# Fitting a nanobody to prephenate dehydratase

An arginine on a helix marks this site on bacterial prephenate dehydratase, offering a positive charge beside a largely nonpolar stretch of surface.

Target sequence: MSSPPAELAQLTAIHTLGPTGTNCEAAARHYAASRGLSVEIVLHRTLEEGMARVLDDPRSALLGCVVYPDLHGLVFPYLDRMVLADQFLFDTFPMLLAAREPGVRPTRVASHPAPRALVPAGVEVVLATSNAAAARSCAAGEVDGCITTRPAAEANGLAILVDHGPVPMGFTIHAHRALARRAA

Starting nanobody: DVQLVESGGGLVQPGGSLRLSCAASGRGFSKMLFGWFRQAPGKAREFVVAIDSKGLTVDAVSLEGRFTISRDNAKNTVYLQINSLRPEDTAVYYCASVYEFFFESIDDERSYQYWGQGTLVTVSS

Computed backbone of the complex, before any changes:
């Protein structure tokens, strides 16, 4: 595939989905650093809000995620002005199944909604407000397992039952056609 | 593109009950997590309760189970049942939603993508 256009070095902003601390923000900062871009990362409640800003600023781009609902709605209405100028994989935060003791088979597992599919089949899922809260619930004995992050598991003295590792996720860069035209 | 409209607020006496509704329009209702937040006069907005796309719920521990959330996917509506109302429950109640794969903390208002305008609940003595 062709290299990203040299004109992407002229970007001054990348807009993406917030809030601070999300995978989209981390992916945007990674992309900027890996390409040597000097940009502001601007966070929005939705990618649609971000695209509205990008459409009005030719020196900005939108960072999208391949699992964003209705991502096609950010593409097709703007084909005359915008192009998918780049794409990349970025590892999202790793997920663990953890418990108070090694070698147990948990029957009630606390999980945030996003990784809850990692809970073993046939096991009761208890909703946690965050990955950190899931680990605390497990440590407190409210459940006997949790889906959580390594720092949260370690902070709570939990044993790791399964390390699912980082989950690569696809991210997209949508830029103005005038800016991106030279890549081919 | 998602719009949320709350209703069902009003004046109630201590010990009473209310049921709030949040009608959602737009796409994606069945894939969203919904939360209720409230803001008492002069205070920060605070988390009350949430329901995920699979019907699992979590509430703020300080509310002692007096707040029950439910959802009706056929009607694209989320409900908040408030029981044993106390004067300190007086607040504007907001419905909020987010696609489950794009947020970190259910109890952090910054995680939510869409918000209603709120409905006022007043508990008077």
């Amino acid at each position: 595939m062709s290299s990203p256009p040299a004109e992407l070095a002229q970007l001054t902003a990348i807009h993406t989905l917030g809030p601070t601390g999300t995978n989209c923000e981390a992916a945007a900062r990674h992309y900027a650093a890996s390409r040597g871009l000097s940009v502001e990362i601007v966070l929005h409640r939705t990618l649609e809000e971000g695209m509205a800003r990008v459409l009005d600023d030719p020196r900005s781009a939108l960072l999208g995620c391949v699992v964003y609902p209705d991502l096609h709605g950010l593409v097709f209405p703007y084909l005359d002005r915008m192009v998918l100028a780049d794409q990349f994989l970025f590892d999202t935060f790793p997920m663990l199944l953890a418990a108070r003791e090694p070698g147990v088979r948990p029957t009630r597992v606390a999980s945030h909604p996003a990784p809850r599919a990692l809970v073993p089949a046939g096991v009761e899922v208890v909703l946690a407000t965050s990955n950190a809260a899931a680990a605390r619930s497990c440590a407190a004995g409210e459940v006997d397992g949790c889906i959580t992050t390594r720092p949260a598991a370690e902070a709570n003295g939990l044993a790791i039952l399964v390390d699912h590792g980082p989950v690569p996720m696809g991210f997209t860069i949508h830029a103005h056609r005038a800016l991106a035209r030279r890549a081919a | 593109d998602v719009q949320l409209v709350e209703s069902g607020g009003g004046l109630v006496q201590p010990g009473g009950s209310l049921r709030l509704s949040c009608a959602a329009s737009g796409r994606g209702f069945s894939k969203m997590l919904f939360g209720w937040f409230r803001q008492a006069p002069g205070k920060a907005r605070e988390f009350v309760v949430a329901i995920d796309s699979k019907g699992l719920t979590v509430d703020a521990v300080s509310l002692e189970g007096r707040f029950t959330i439910s959802r009706d996917n056929a009607k694209n509506t989320v409900y908040l049942q408030i029981n044993s109302l106390r004067p300190e429950d007086t607040a504007v109640y907001y419905c909020a939603s987010v696609y489950e794969f794009f947020f970190e903390s259910i109890d952090d208002e910054r995680s939510y993508q869409y918000w209603g305008q709120g409905t006022l609940v007043t508990v008077s003595s």

All structures and binding outcomes here come from computation, not experiment. Numbering runs sequentially along each chain, and residues belong to the nanobody unless marked as the target's. The arginine is target R116. Each round makes substitutions in the parent, the best design so far.

## Round 1

Q: What does D52L do in CDR2?

A: The variant is predicted to bind much more weakly. D52 forms a salt bridge with target R116 and rests against target P113 and L127. Leucine keeps only the proline contact, the pose shifts, and S53 loses its hydrogen bond to the arginine. Removing the negative charge is the likely cost.

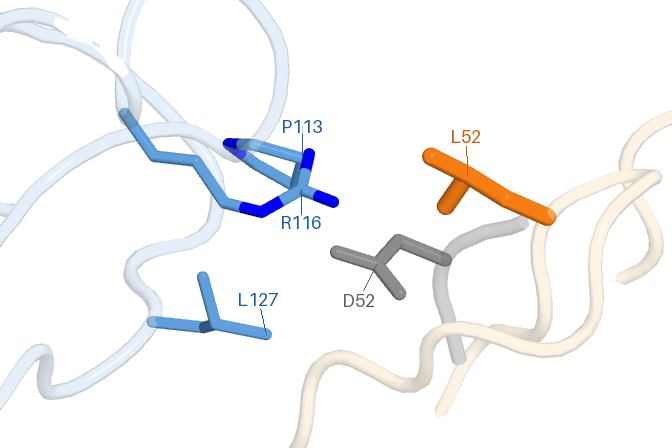
D52L near target P113, R116 and L127, with the old side chain gray, the new one orange and target residues blue. The close-ups each come from a single predicted structure, whose polar contacts are dashed; the text counts only contacts that most of the models share.

## Round 2

Q: How does F101A/S105N fare in CDR3?

A: Much weaker binding is predicted. Both positions only graze the target before and after, so the contacts do not explain the loss.

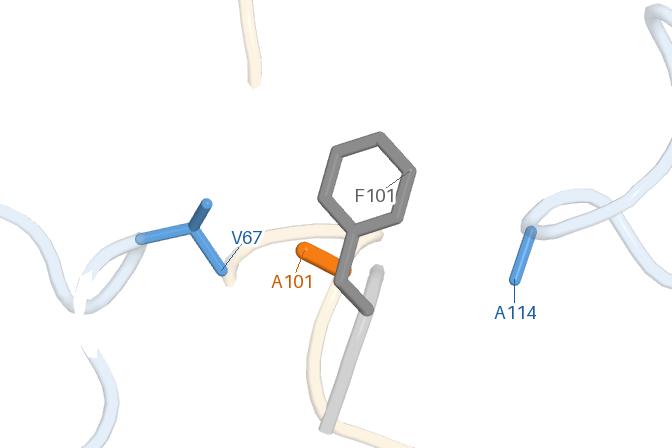
F101A beside target V67 and A114.

## Round 3

Q: What comes of K54H/E100D/F101A/S105D?

A: It is predicted to bind much more weakly, and no reliable pose emerges. Histidine could ease the repulsion between K54 and target R116, while shortening E100 could strain its salt bridge to that arginine. The individual effects cannot be separated.

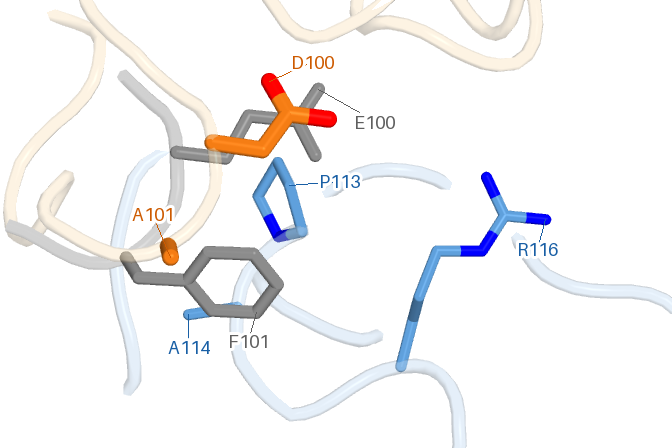
E100D and F101A with target P113, A114 and R116.

## Round 4

Q: What about E104Y/Q113A in CDR3?

A: This pair is predicted to bind more tightly and becomes the parent. Position 104 keeps its backbone hydrogen bond to target H112, and position 113 still makes only light contact. Nearby, F103 trades target H112 for M95, I106 gains target H112, and F102 loses target V67. Repacking may help, but neither substitution can be credited alone.

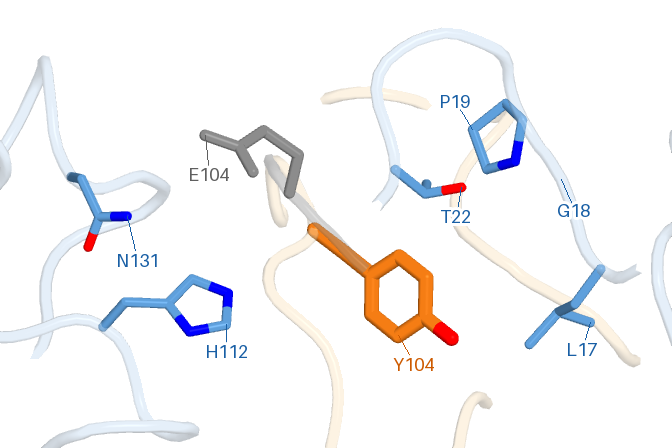
E104Y among target P19, T22, H112 and N131.

## Round 5

Q: What happens with F103V?

A: Predicted binding tightens, and valine is carried forward. Phenylalanine lies against target M95, A114 and P115, whereas V103 makes a backbone hydrogen bond to target H112. F102 also regains target V67. The smaller, branched side chain may let CDR3 settle closer.

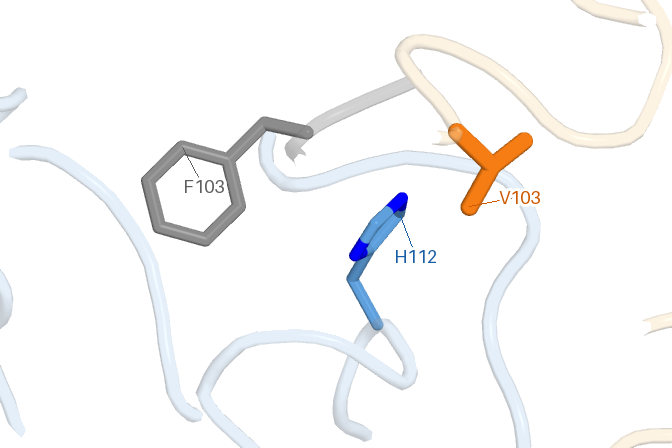
F103V at target H112, with the old binder laid onto the new pose.

## Round 6

Q: How does S53D in CDR2 compare?

A: It is predicted to bind more weakly, although aspartate turns a glancing contact with target R116 into a salt bridge. D52 and E100 already pair with that arginine, so a third acid may cost more in repulsion and lost hydration than it returns.

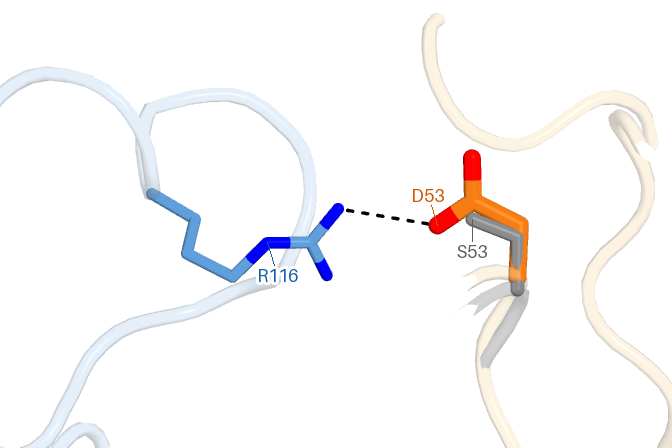
S53D next to target R116.

## Round 7

Q: What does the reversal Y104E do?

A: Predicted binding is about the same, and the parent keeps tyrosine. Glutamate gives up packing against target G21 and T22 but retains the backbone hydrogen bond to target H112. The ring apparently adds little.

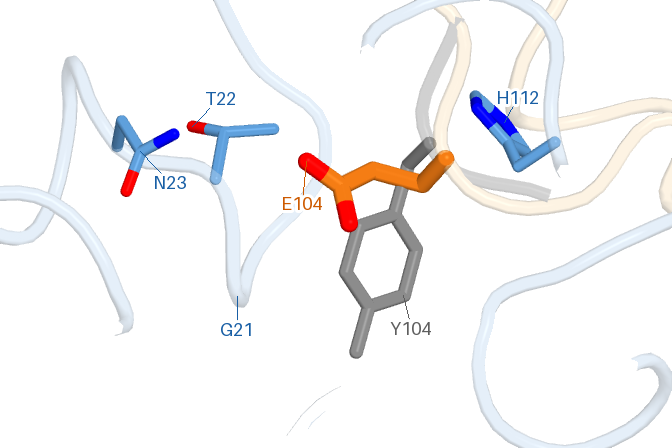
Y104E with target G21, T22, N23 and H112.

## Round 8

Q: And A113M?

A: The prediction hardly moves, so alanine stays. Methionine reaches target L17 and T46, but alanine's backbone hydrogen bond to target R45 is lost. The two effects may cancel.

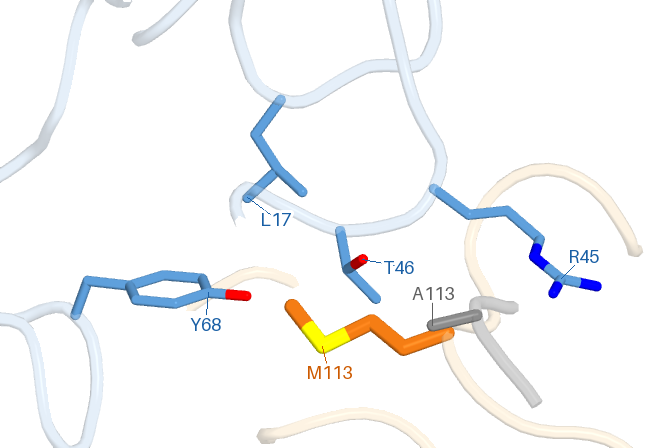
A113M among target L17, R45, T46 and Y68.

## Round 9

Q: What is the effect of Y104R?

A: Binding is predicted to stay level, and the parent stands. Arginine keeps the contact with target G21 and the backbone hydrogen bond to target H112. Aromatic, acidic and basic residues fare alike, suggesting that side-chain chemistry matters little here.

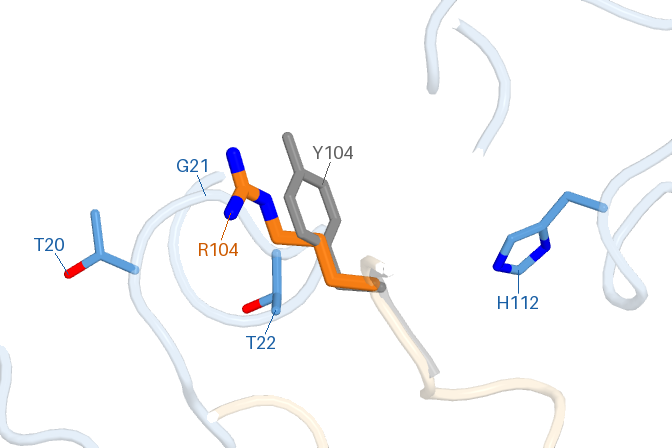
Y104R near target T20, G21, T22 and H112.

## Round 10

Q: How does V58F/D107Q turn out?

A: The model predicts much weaker binding. Position 58 in CDR2 still meets target L127 and T129, and position 107 in CDR3 still meets target T129. E100 loses target P113 as L33 and V103 gain it. Added bulk or lost charge could matter, but the contacts give no clear cause.

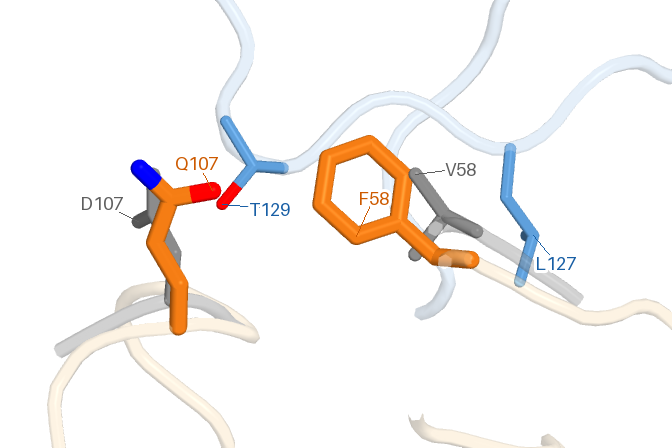
V58F and D107Q with target L127 and T129.

## Round 11

Q: What follows from R27N/D52V/F102Y/Y112R, spanning all three CDRs?

A: The variant is expected to bind much more weakly, and its placement is uncertain. It removes the charges that pair R27 with target D70 and D52 with target R116. It also adds a hydroxyl to the ring nestled among target L17, C65, V67 and Y68. Any of these could hurt.

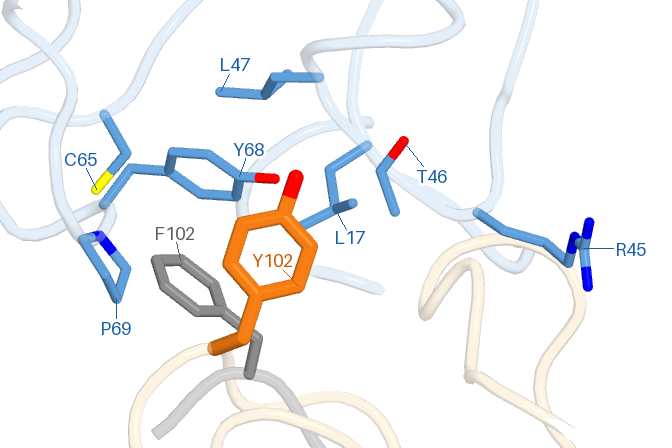
F102Y near target L17, C65 and Y68, with the variant laid onto the earlier design's pose.

## Round 12

Q: What about D52S/T57N/Y99W/A113L?

A: Predicted binding is far weaker, with no dependable structure to inspect. Serine cannot replace the D52 salt bridge to target R116. The larger side chains at 99 and 113 might also crowd target P69 and R45, their respective partners in the parent.

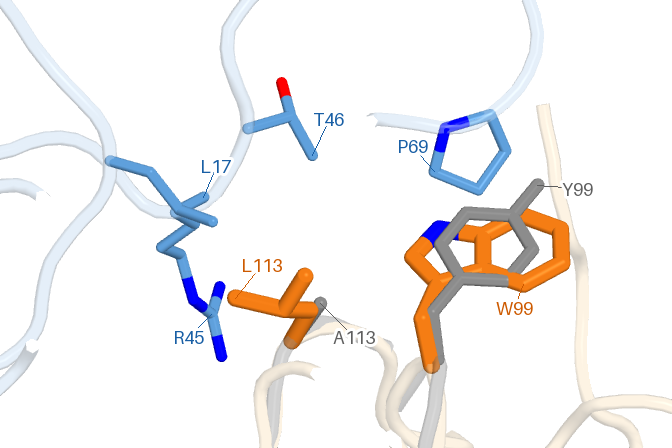
A113L and Y99W with target L17, R45, T46 and P69.

## Round 13

Q: How does D52W fare?

A: It is predicted to bind much more weakly. Tryptophan spreads over target H112, P113 and A114, but target R116 loses its salt bridges to both D52 and E100. As with leucine, nonpolar contact seems a poor exchange for charge pairing.

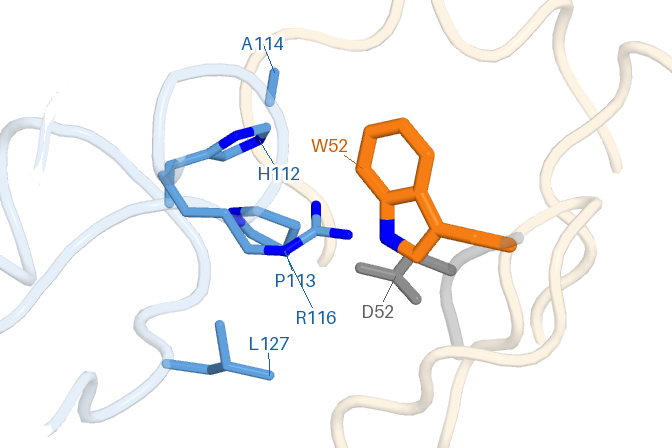
D52W among target H112, P113, A114, R116 and L127.

## Round 14

Q: What does Y99Q/D107Y/R110M/Y112Q do in CDR3?

A: Much weaker binding is computed, in a different pose. Q99 leaves target P69 and hydrogen-bonds to target Y68 and the backbone of target R45. Position 107 moves from target T129 to T20 and G21, and position 110 from target P19 to T129. The new contacts apparently fail to make up for the old arrangement.

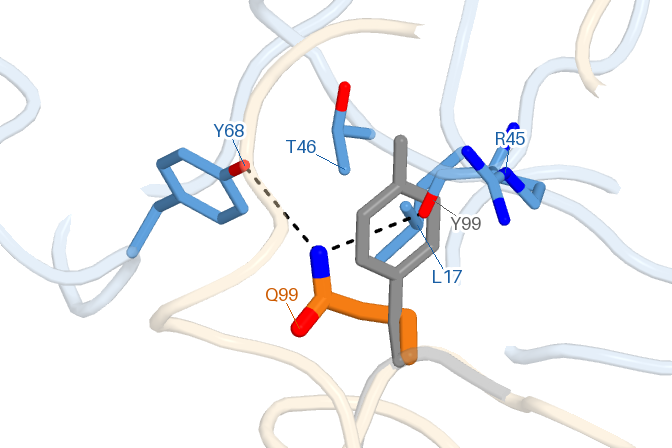
Y99Q near target L17, R45, T46 and Y68, with the old binder laid onto the new pose.

## Round 15

Q: Where does L56Y/E100Y/F101L/Y104F lead?

A: This design is predicted to bind much more weakly. Position 100 loses its salt bridge to target R116, and position 104 its backbone hydrogen bond to target H112. Y56 gives up target V125, and L101 target M169, though both find other partners. The missing salt bridge is a plausible cause, but is not tested alone.

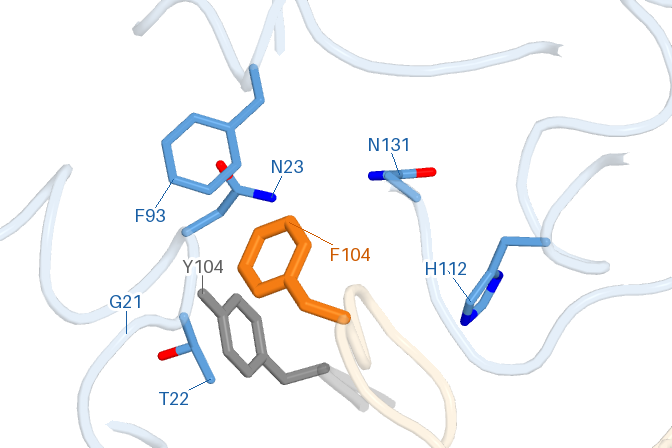
Y104F beside target G21, T22 and H112.

## Round 16

Q: What comes of S53V/Y104E/R110S/A113M?

A: Tighter binding is predicted, and all four enter the parent. V53 only brushes target R116, as serine does, and S110 keeps the contact with target P19. E104 loses the backbone hydrogen bond to target H112, while M113 exchanges the bond to target R45 for packing against target L17 and T46. Y104E and A113M are each neutral alone, so the gain may come from S53V, R110S or the combination. The contacts do not settle which.

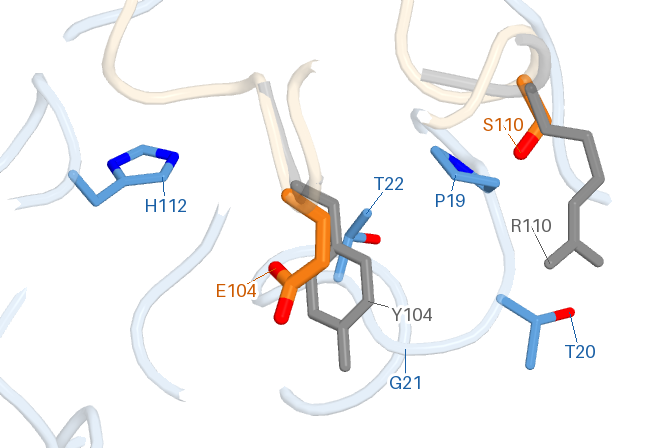
Y104E and R110S with target P19, G21, T22 and H112.

## Round 17

Q: How does K54W/F102V/I106N/M113E compare?

A: It is predicted to bind much more weakly and cannot be placed with confidence. Position 54 grows beside target R116, and position 102 loses its well-packed ring. Polar side chains replace I106, which lies on target P113, L127 and T129, and M113, beside target L17. Lost hydrophobic packing probably contributes.

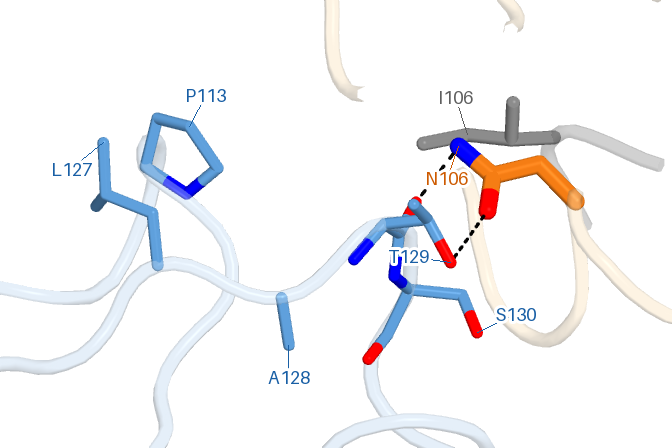
I106N near target P113, L127 and T129.

## What the target wants

The best design comes from round 16 and is predicted to bind much more tightly than the start. It carries S53V/F103V/R110S/Q113M, with position 104 back at glutamate.

Final nanobody: DVQLVESGGGLVQPGGSLRLSCAASGRGFSKMLFGWFRQAPGKAREFVVAIDVKGLTVDAVSLEGRFTISRDNAKNTVYLQINSLRPEDTAVYYCASVYEFFVESIDDESSYMYWGQGTLVTVSS

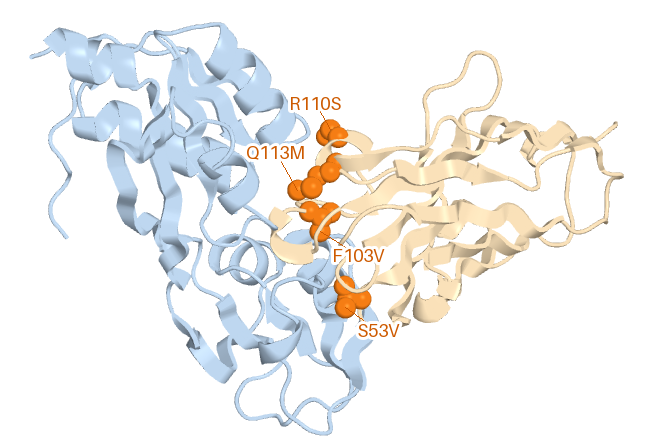
The final complex, with the target pale blue, the binder pale orange and side chains that differ from the start as orange spheres.

The predictions favor two acids, D52 and E100, around target R116, with the clearest evidence for D52. R27 supplies another salt bridge, to target D70.

The favored design is hydrophobic where F101 meets target V67 and M169, where F102 sits among target L17, C65, V67 and Y68, and where L56, V58 and I106 cover target L127. These positions change only in groups, so their individual needs are less certain. Valine is preferred to phenylalanine at 103, and the backbones of V103 and I106 hydrogen-bond to target H112 and T129, respectively. Position 104 tolerates varied chemistry, and 113 accepts alanine or methionine.

The predictions argue against a hydrophobic residue at 52, an extra acid at 53, and combinations that shrink or add polarity to the CDR3 residues at 101, 102 and 106.